The target is a Schlafen AlbA-2 domain-containing protein from Bacteroidota.

Target sequence: MKLTEQDIKSIAQSGEGYNAEFKISVPSKVRELAGEVCAFANAAGGVVLLGVDDNNEIKGIEISSSKRSAIQNALTGLNPHLYCPFYFVEVGGKQVGVIDVPSGLQKPYTVSGAIYIRQGANSQKITSVGQMRDFFQQSGRIYFDEGSCNEFSIENDFDIGFF

Starting minibinder sequence: SNEEKRLRIRLKFKNGKVFEFVVENKKEDELINLALIRILEHMYANGVYSLSDVTIIGKLENPESPEEGERIMRRIIELLKQ

The predicted pose of the binder on its target:
């Protein structure tokens, strides 16, 4: 269900945290929003509020149709796909953009080939194999391939090796 | 190239289980990271924590040179060993 005006006021009053990220404006690199969304999807979910400043004040935002499309396109870069509602709520005569991110059921999620995680109120890009191992060990996640093992003929163009 | 690179990877675990998946990306370093993520995901999901217990076979689709796929797979194996 969509967040209400009161929900947004309450979230803003509480401030940024593990489940909330505030942006006064759309980042010039829209891809940065996708990283935040990815981090929420890999954690307990959360919300991104567009039009809330660093002092937790609801300033409102106006986003062109082209920028709205750019945001939607950036969110489609989430792999595997995760539906994240993107909508606006009027709060005190001001428009607040909302990206509502569920906790993903097919973790890990990636954007541009990387896992992002929540570290307190921040999103962190995982950049090393050591960090990847830590993520899988800590998450307790079991990969579910319901199609089970697919037997394929080995293509002999190259074979890197056996361990 | 501006086109997606597609890397097909097959994992054979010592217990006989086989998994196959494809990773795609325009940038080689991102493609390699996706492969690492998926390989580790399958290993951890199946209780496989040593590279000696898995065989990793990869094929790059439509390589730009005959050596490209081997170079990419060699880099993946190097990183997994770290």
């Amino acid at each position: 269900m969509k967040l209400t005006e009161q929900d947004i006021k309450s979230i803003a009053q509480s401030g940024e945290g593990y489940n909330a990220e505030f942006k006064i404006s759309v980042p010039s690199k829209v891809r940065e929003l996708a990283g935040e969304v990815c981090a929420f999807a890999n954690a307990a979910g959360g919300v991104v509020l567009l039009g809330v400043d660093d002092n937790n004040e609801i300033k409102g935002i106006e986003i062109s149709s082209s920028k709205r499309s750019a945001i939607q396109n950036a969110l489609t870069g989430l792999n595997p796909h995760l539906y994240c509602p993107f909508y606006f709520v009027e709060v005190g005569g001001k428009q607040v953009g909302v990206i509502d991110v569920p906790s993903g059921l097919q973790k890990p999620y990636t954007v541009s080939g990387a896992i992002y995680i929540r570290q307190g109120a921040n999103s962190q890009k995982i950049t090393s194999v050591g960090q990847m191992r830590d993520f899988f060990q800590q998450s307790g996640r079991i990969y579910f391939d319901e199609g089970s093992c697919n037997e394929f003929s080995i293509e002999n163009d190259f074979d890197i090796g056996f361990f | 190239s501006n086109e997606e690179k597609r890397l097909r990877i097959r994992l054979k675990f010592k217990n006989g289980k086989v998994f196959e998946f494809v990773v795609e990306n325009k940038k080689e370093d991102e493609l390699i990271n996706l492969a690492l993520i998926r390989i580790l995901e399958h290993m951890y999901a199946n209780g496989v924590y040593s590279l000696s217990d898995v065989t990793i076979i990869g094929k790059l689709e439509n390589p730009e040179s005959p050596e490209e796929g081997e170079r990419i797979m060699r880099r993946i194996i190097e990183l997994l060993k770290q």

All structures and changes in binding described here are computed, not measured.

## Round 1: E30Y and E41W

Engineered into the starting design, E30Y and E41W greatly loosen predicted binding. Both sit in the binder's first helix, where Glu30 rests against target Ser112 and Glu41 against target Pro108 and Phe136. Large aromatic rings may crowd these sites, but the variant cannot be placed reliably on the target. The starting design remains the incumbent, the best design so far.

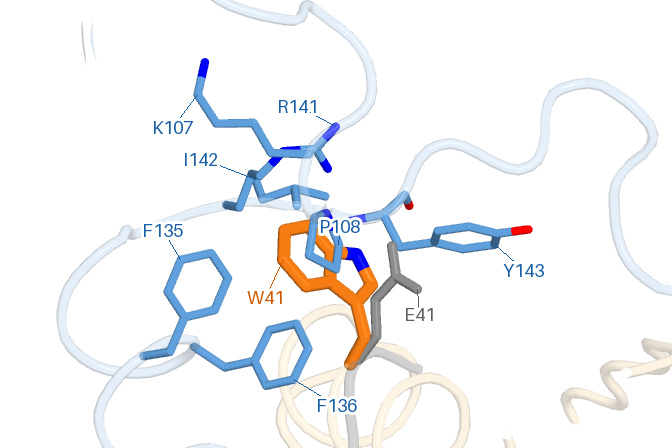
E41W overlaid on the earlier pose, with the old side chain gray, the new one orange and target residues, including Pro108 and Phe136, blue. These views use one predicted model apiece and draw its polar contacts as dashes; some don't hold up in repeat predictions, and the text doesn't count them.

## Round 2: N25R and I77V

If the binder undergoes N25R and I77V, its complex is expected to form less readily. Binder Asn25, on the second strand, only grazes target Ser112 and Gly113, while Ile77, on the second helix, packs against target Phe163. Shortening isoleucine could weaken that hydrophobic contact, though the new arginine could equally be responsible. The variant's pose is uncertain, and the incumbent stays.

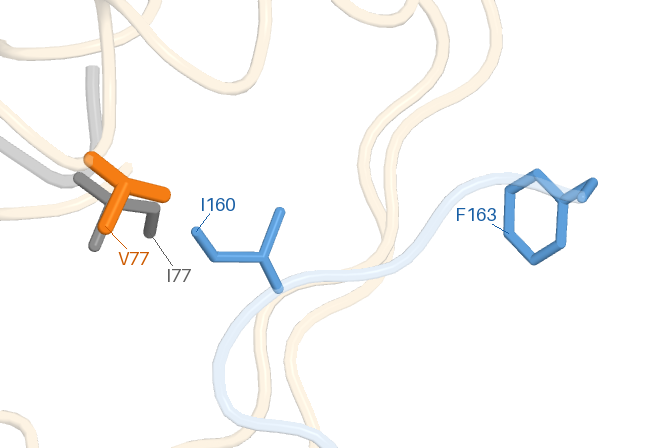
I77V beside target Ile160 and Phe163.

## Round 3: E30M and L51N

Predicted affinity for the E30M and L51N variant goes down. The binder loses a charge beside target Ser112, and its loop residue Leu51, which lies against target Phe163, turns polar. Asparagine is plausibly a poorer partner for that ring, but no dependable pose confirms this. Neither substitution is kept.

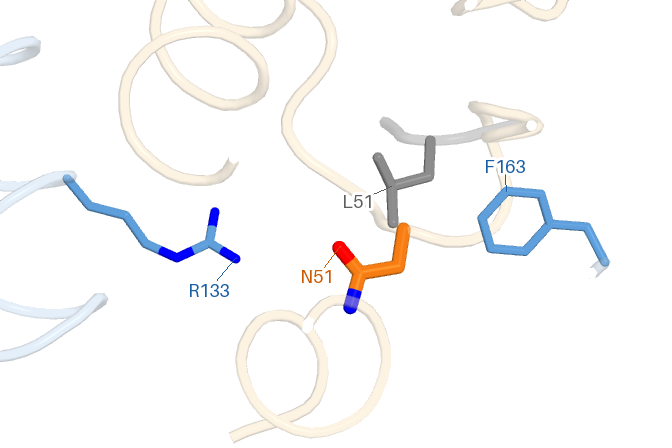
L51N with target Arg133 and Phe163.

## Round 4: I37V and A45L

After I37V and A45L, modelled binding is sharply reduced. In the incumbent's first helix, Ile37 meets a hydrophobic patch of target Ile115, Met132 and Phe136, and Ala45 touches target Tyr143. Valine may underfill the first site, or leucine overfill the second. The variant's placement is too uncertain to tell, and both are dropped.

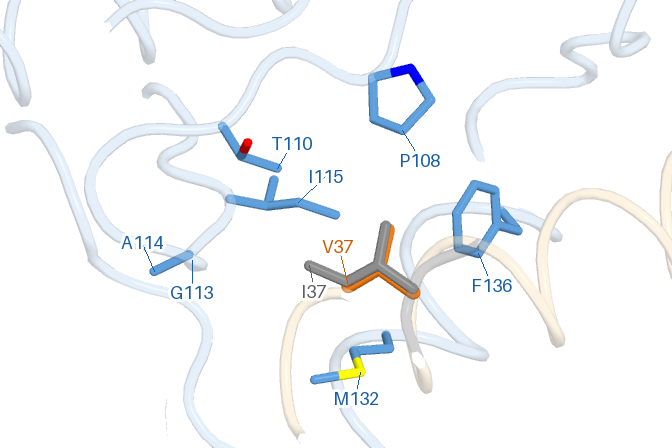
I37V overlaid on the earlier pose, near target Ile115, Met132 and Phe136.

## Round 5: Y44L and L51P

Under Y44L and L51P, computed affinity falls. Tyr44, in the binder's first helix, spreads across target Arg133, Phe136 and Gln137, a surface leucine would probably cover less fully. Proline also restricts the binder loop that meets target Phe163. With no trustworthy pose, either explanation is possible, and the incumbent stands.

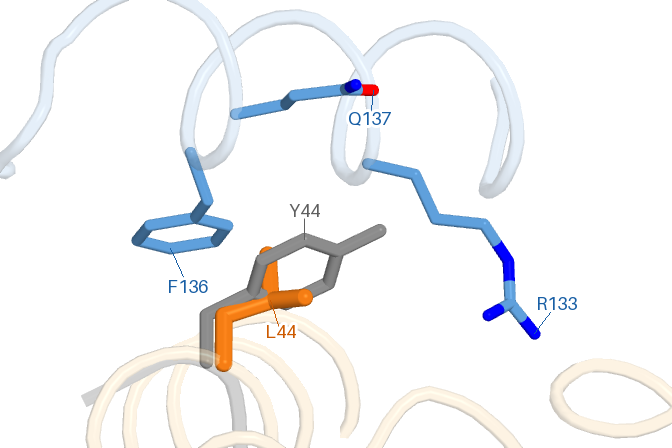
Y44L overlaid on the earlier pose, with target Arg133, Phe136 and Gln137.

## Round 6: I37V and L80E

With I37V and L80E, the binder is predicted to hold the target far less firmly. Leu80, in its second helix, hydrogen-bonds to target Arg133 through its backbone, which glutamate could in principle also do. The variant has no clear pose and is discarded. Two large losses involving I37V suggest that the target's hydrophobic patch needs isoleucine's extra carbon, although neither round isolates it.

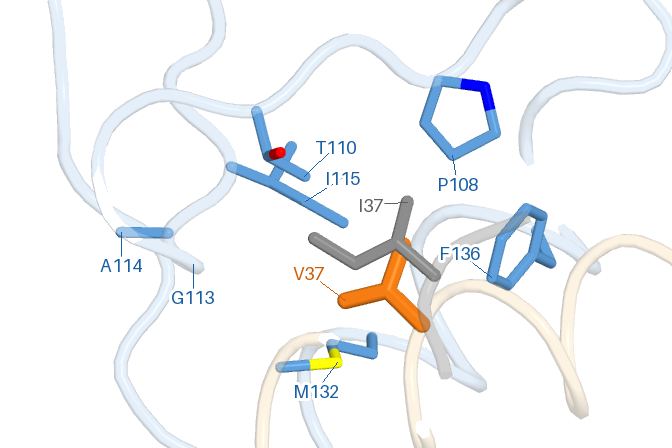
I37V among target Thr110, Ile115, Met132 and Phe136.

## Round 7: L79F

Introduced into the incumbent, L79F greatly loosens modelled binding. Binder Leu79 only brushes target Val129, so its contacts do not explain the loss, and the variant has no reliable pose. The bulkier ring may disturb how the second helix fits within the binder. Leucine stays.

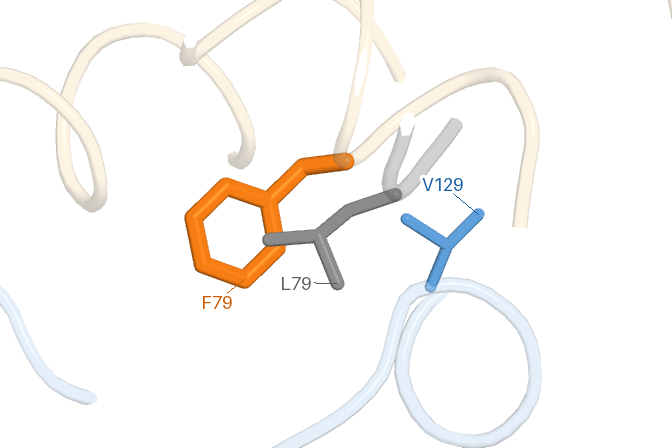
L79F near target Val129.

## Round 8: R38T and G69M

If the binder takes on R38T and G69M, the complex is predicted to form less readily. Arg38 in its first helix lightly touches target Asn79, Pro80 and Pro108, and Gly69 in its second skims target Phe158. Such marginal contacts, with an unresolved pose for the variant, leave the cause open. The incumbent is unchanged.

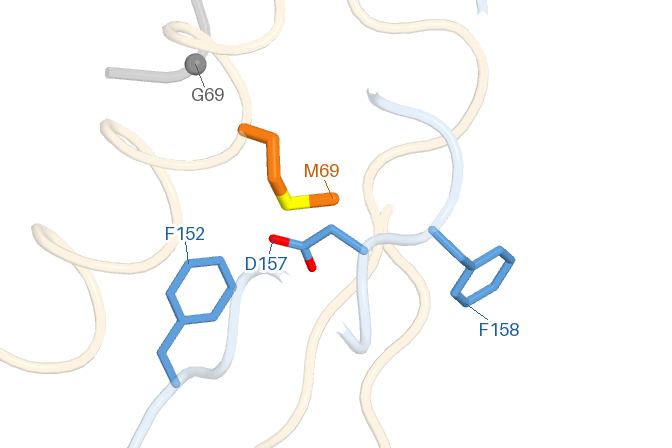
G69M with target Phe152, Asp157 and Phe158.

## Round 9: E41Q and I57E

Predicted affinity for the E41Q and I57E variant goes up, making it the new incumbent. Binder Gln41 keeps the packing against target Pro108 and Phe136, while position 57, on the third strand, moves from target Ile154 to Phe158. Binder Asn33 replaces Leu34 against target Gly113, binder Ile37 reaches target Thr110, and binder Arg38 hydrogen-bonds to the backbone of target Asn79.

Glutamine keeps glutamate's shape without its charge, which may suit its nonpolar neighbours, but the gain belongs to the pair.

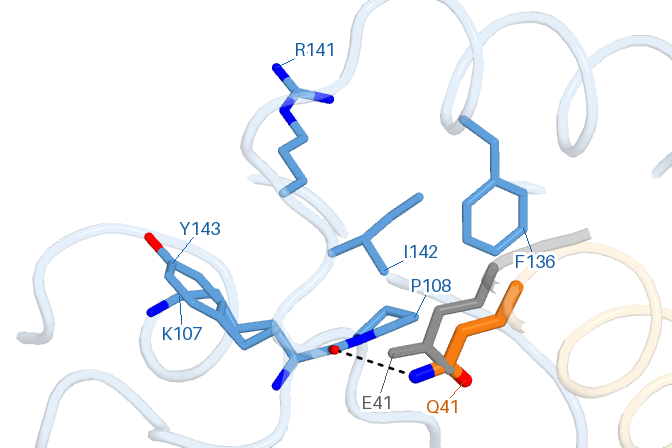
E41Q beside target Lys107, Pro108 and Phe136.

## Round 10: S65L

After S65L, predicted binding improves, and the substitution is carried forward. Neither serine nor leucine at this binder loop position makes lasting contact with the target. Binder Leu34 regains target Gly113, while Ile37 loses target Thr110 and Arg38 loses its hydrogen bonds to target Asn79. These changes do not explain the gain; an indirect effect on the loop is possible.

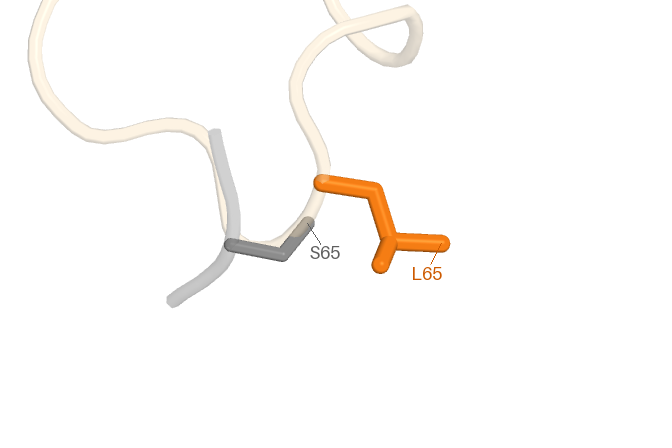
S65L, with no target residue close enough to be drawn.

## Round 11: E70I

Under E70I, expected affinity goes down. Glu70, in the binder's second helix, has no persistent target contact, and isoleucine just reaches target Ile160. The backbone of binder Gln82 also gains a hydrogen bond to target Arg133. Added contacts do not account for a loss, so glutamate, which is retained, may serve the binder's own helix better.

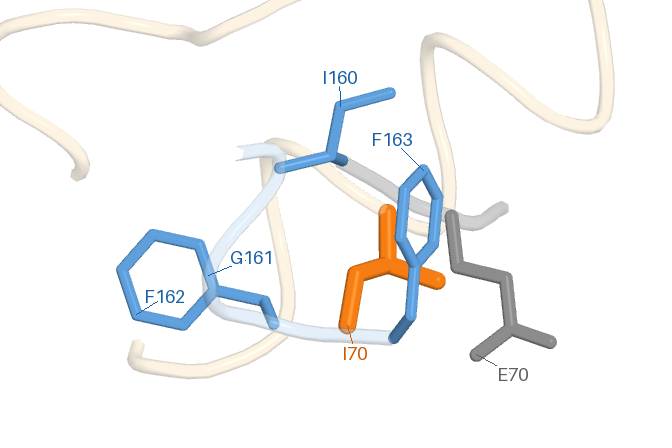
E70I near target Ile160, Phe162 and Phe163.

## Round 12: F19N and I37Y

With F19N and I37Y, the modelled binder holds the target much less firmly. Binder Tyr37 keeps target Ile115 and adds Pro108, Ile126, Phe135 and Phe136, but gives up Met132. The pose shifts and, despite gains elsewhere, binder Glu30, Leu34 and Leu40 lose target Ser112, Gly113 and Arg133, respectively.

The large ring may displace the helix. Alternatively, replacing binder Phe19, a second-strand residue that scarcely meets target Asn150, may weaken the fold. Both substitutions are dropped.

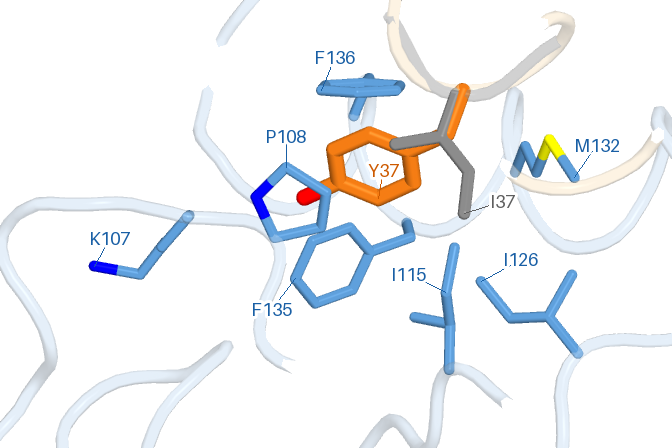
I37Y with the old binder overlaid on the new pose, near target Ile115, Ile126, Met132 and Phe136.

## Round 13: R10E and G69L

Built into the incumbent, R10E and G69L roughly preserve predicted binding. Arg10, on the binder's first strand, lies against target Phe152 and Phe158. Glutamate loses both contacts, while binder Leu69 grazes target Phe158 in a shifted pose. Either the arginine contacts matter little or the substitutions offset each other. The incumbent stays.

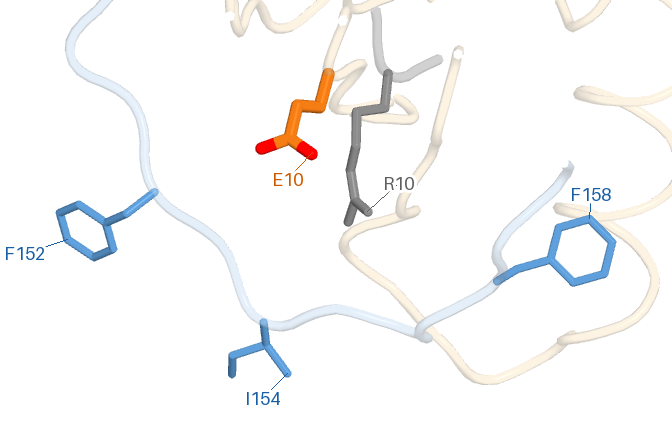
R10E with target Phe152, Ile154 and Phe158.

## Round 14: A45R

If the binder undergoes A45R, its complex is expected to form about as readily. Neither the incumbent's Ala45 nor the arginine consistently touches the target, which may explain the tolerance. As the pose shifts, binder Arg8 gains target Phe162 and Arg10 gains target Phe162 and Phe163, while Gln41 loses target Pro108. The substitution is not adopted.

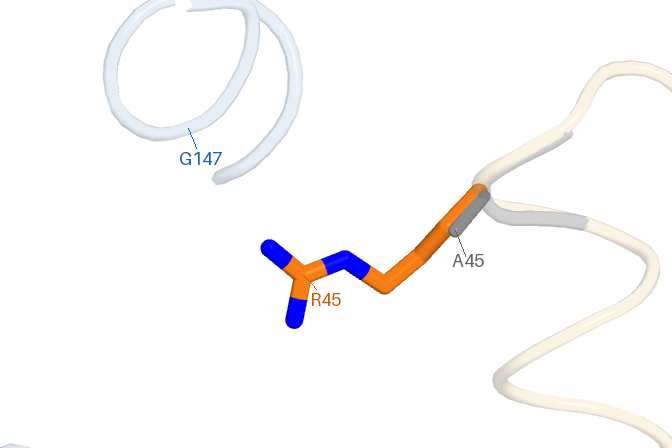
A45R with the old binder overlaid on the new pose, near target Gly147.

## Round 15: N25L and E61D

Predicted affinity for the N25L and E61D variant rises, and both are kept. Binder Leu25 now brushes target Ser112 and Gly113, while loop position 61 makes no stable contact before or after. The pose shifts: binder Glu20 gains target Phe162, and Ile37 gains target Thr110 and Ala114. Binder Leu34 leaves target Gly113, and Gln41 loses a hydrogen bond to the backbone of target Lys107. Closer seating of Ile37 may help, but neither substitution can be credited alone.

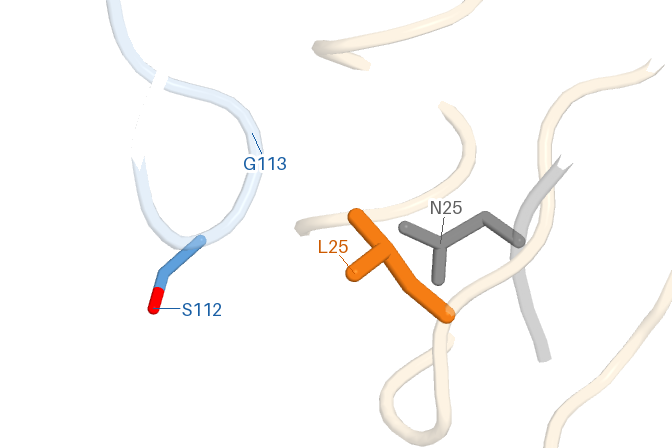
N25L beside target Ser112 and Gly113.

## What the predictions favor

The best design carries N25L, E41Q, I57E, E61D and S65L, and is predicted to bind far better than the start, with a confidently modelled interface.

Final sequence: SNEEKRLRIRLKFKNGKVFEFVVELKKEDELINLALIRILQHMYANGVYSLSDVTIEGKLDNPELPEEGERIMRRIIELLKQ

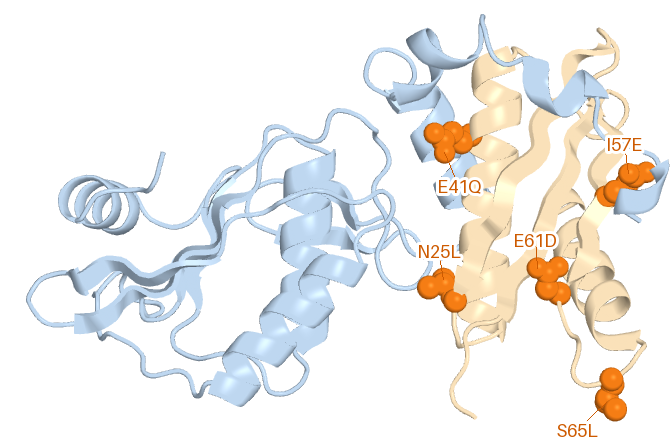
The final complex, with the target pale blue, the binder pale orange and side chains that differ from the start as orange spheres.

The predictions favor a binder whose first helix lays hydrophobic side chains, Leu36, Ile37 and Leu40, over the target patch of Ile115, Met132 and Phe136. Size appears to matter at binder position 37, since valine and tyrosine both accompany large losses, though always with a second substitution. Around this core, the preferred design has neutral Gln41 against target Pro108 and Phe136, aromatic Tyr44 covering target Phe136 and hydrogen-bonding to Gln137, and long, polar Arg38 hydrogen-bonding to target Asn79 and the Pro108 backbone.

On the binder's strands, Arg8, Arg10, Glu20, Glu57 and Lys59 lie against the target's Phe158, Phe162 and Phe163 cluster, probably through their hydrocarbon stems. These pairings vary between designs and are less certain guides. The backbones of binder Leu80 and Gln82 hold target Arg133.

The predictions disfavor phenylalanine at binder position 79 and isoleucine at 70. On paired evidence, they also caution against large aromatics at 30 and 41 and against trimming Arg38 or Tyr44. They favor leucine at 65 although it lies off the interface, so contacts alone are an incomplete guide to which substitutions help.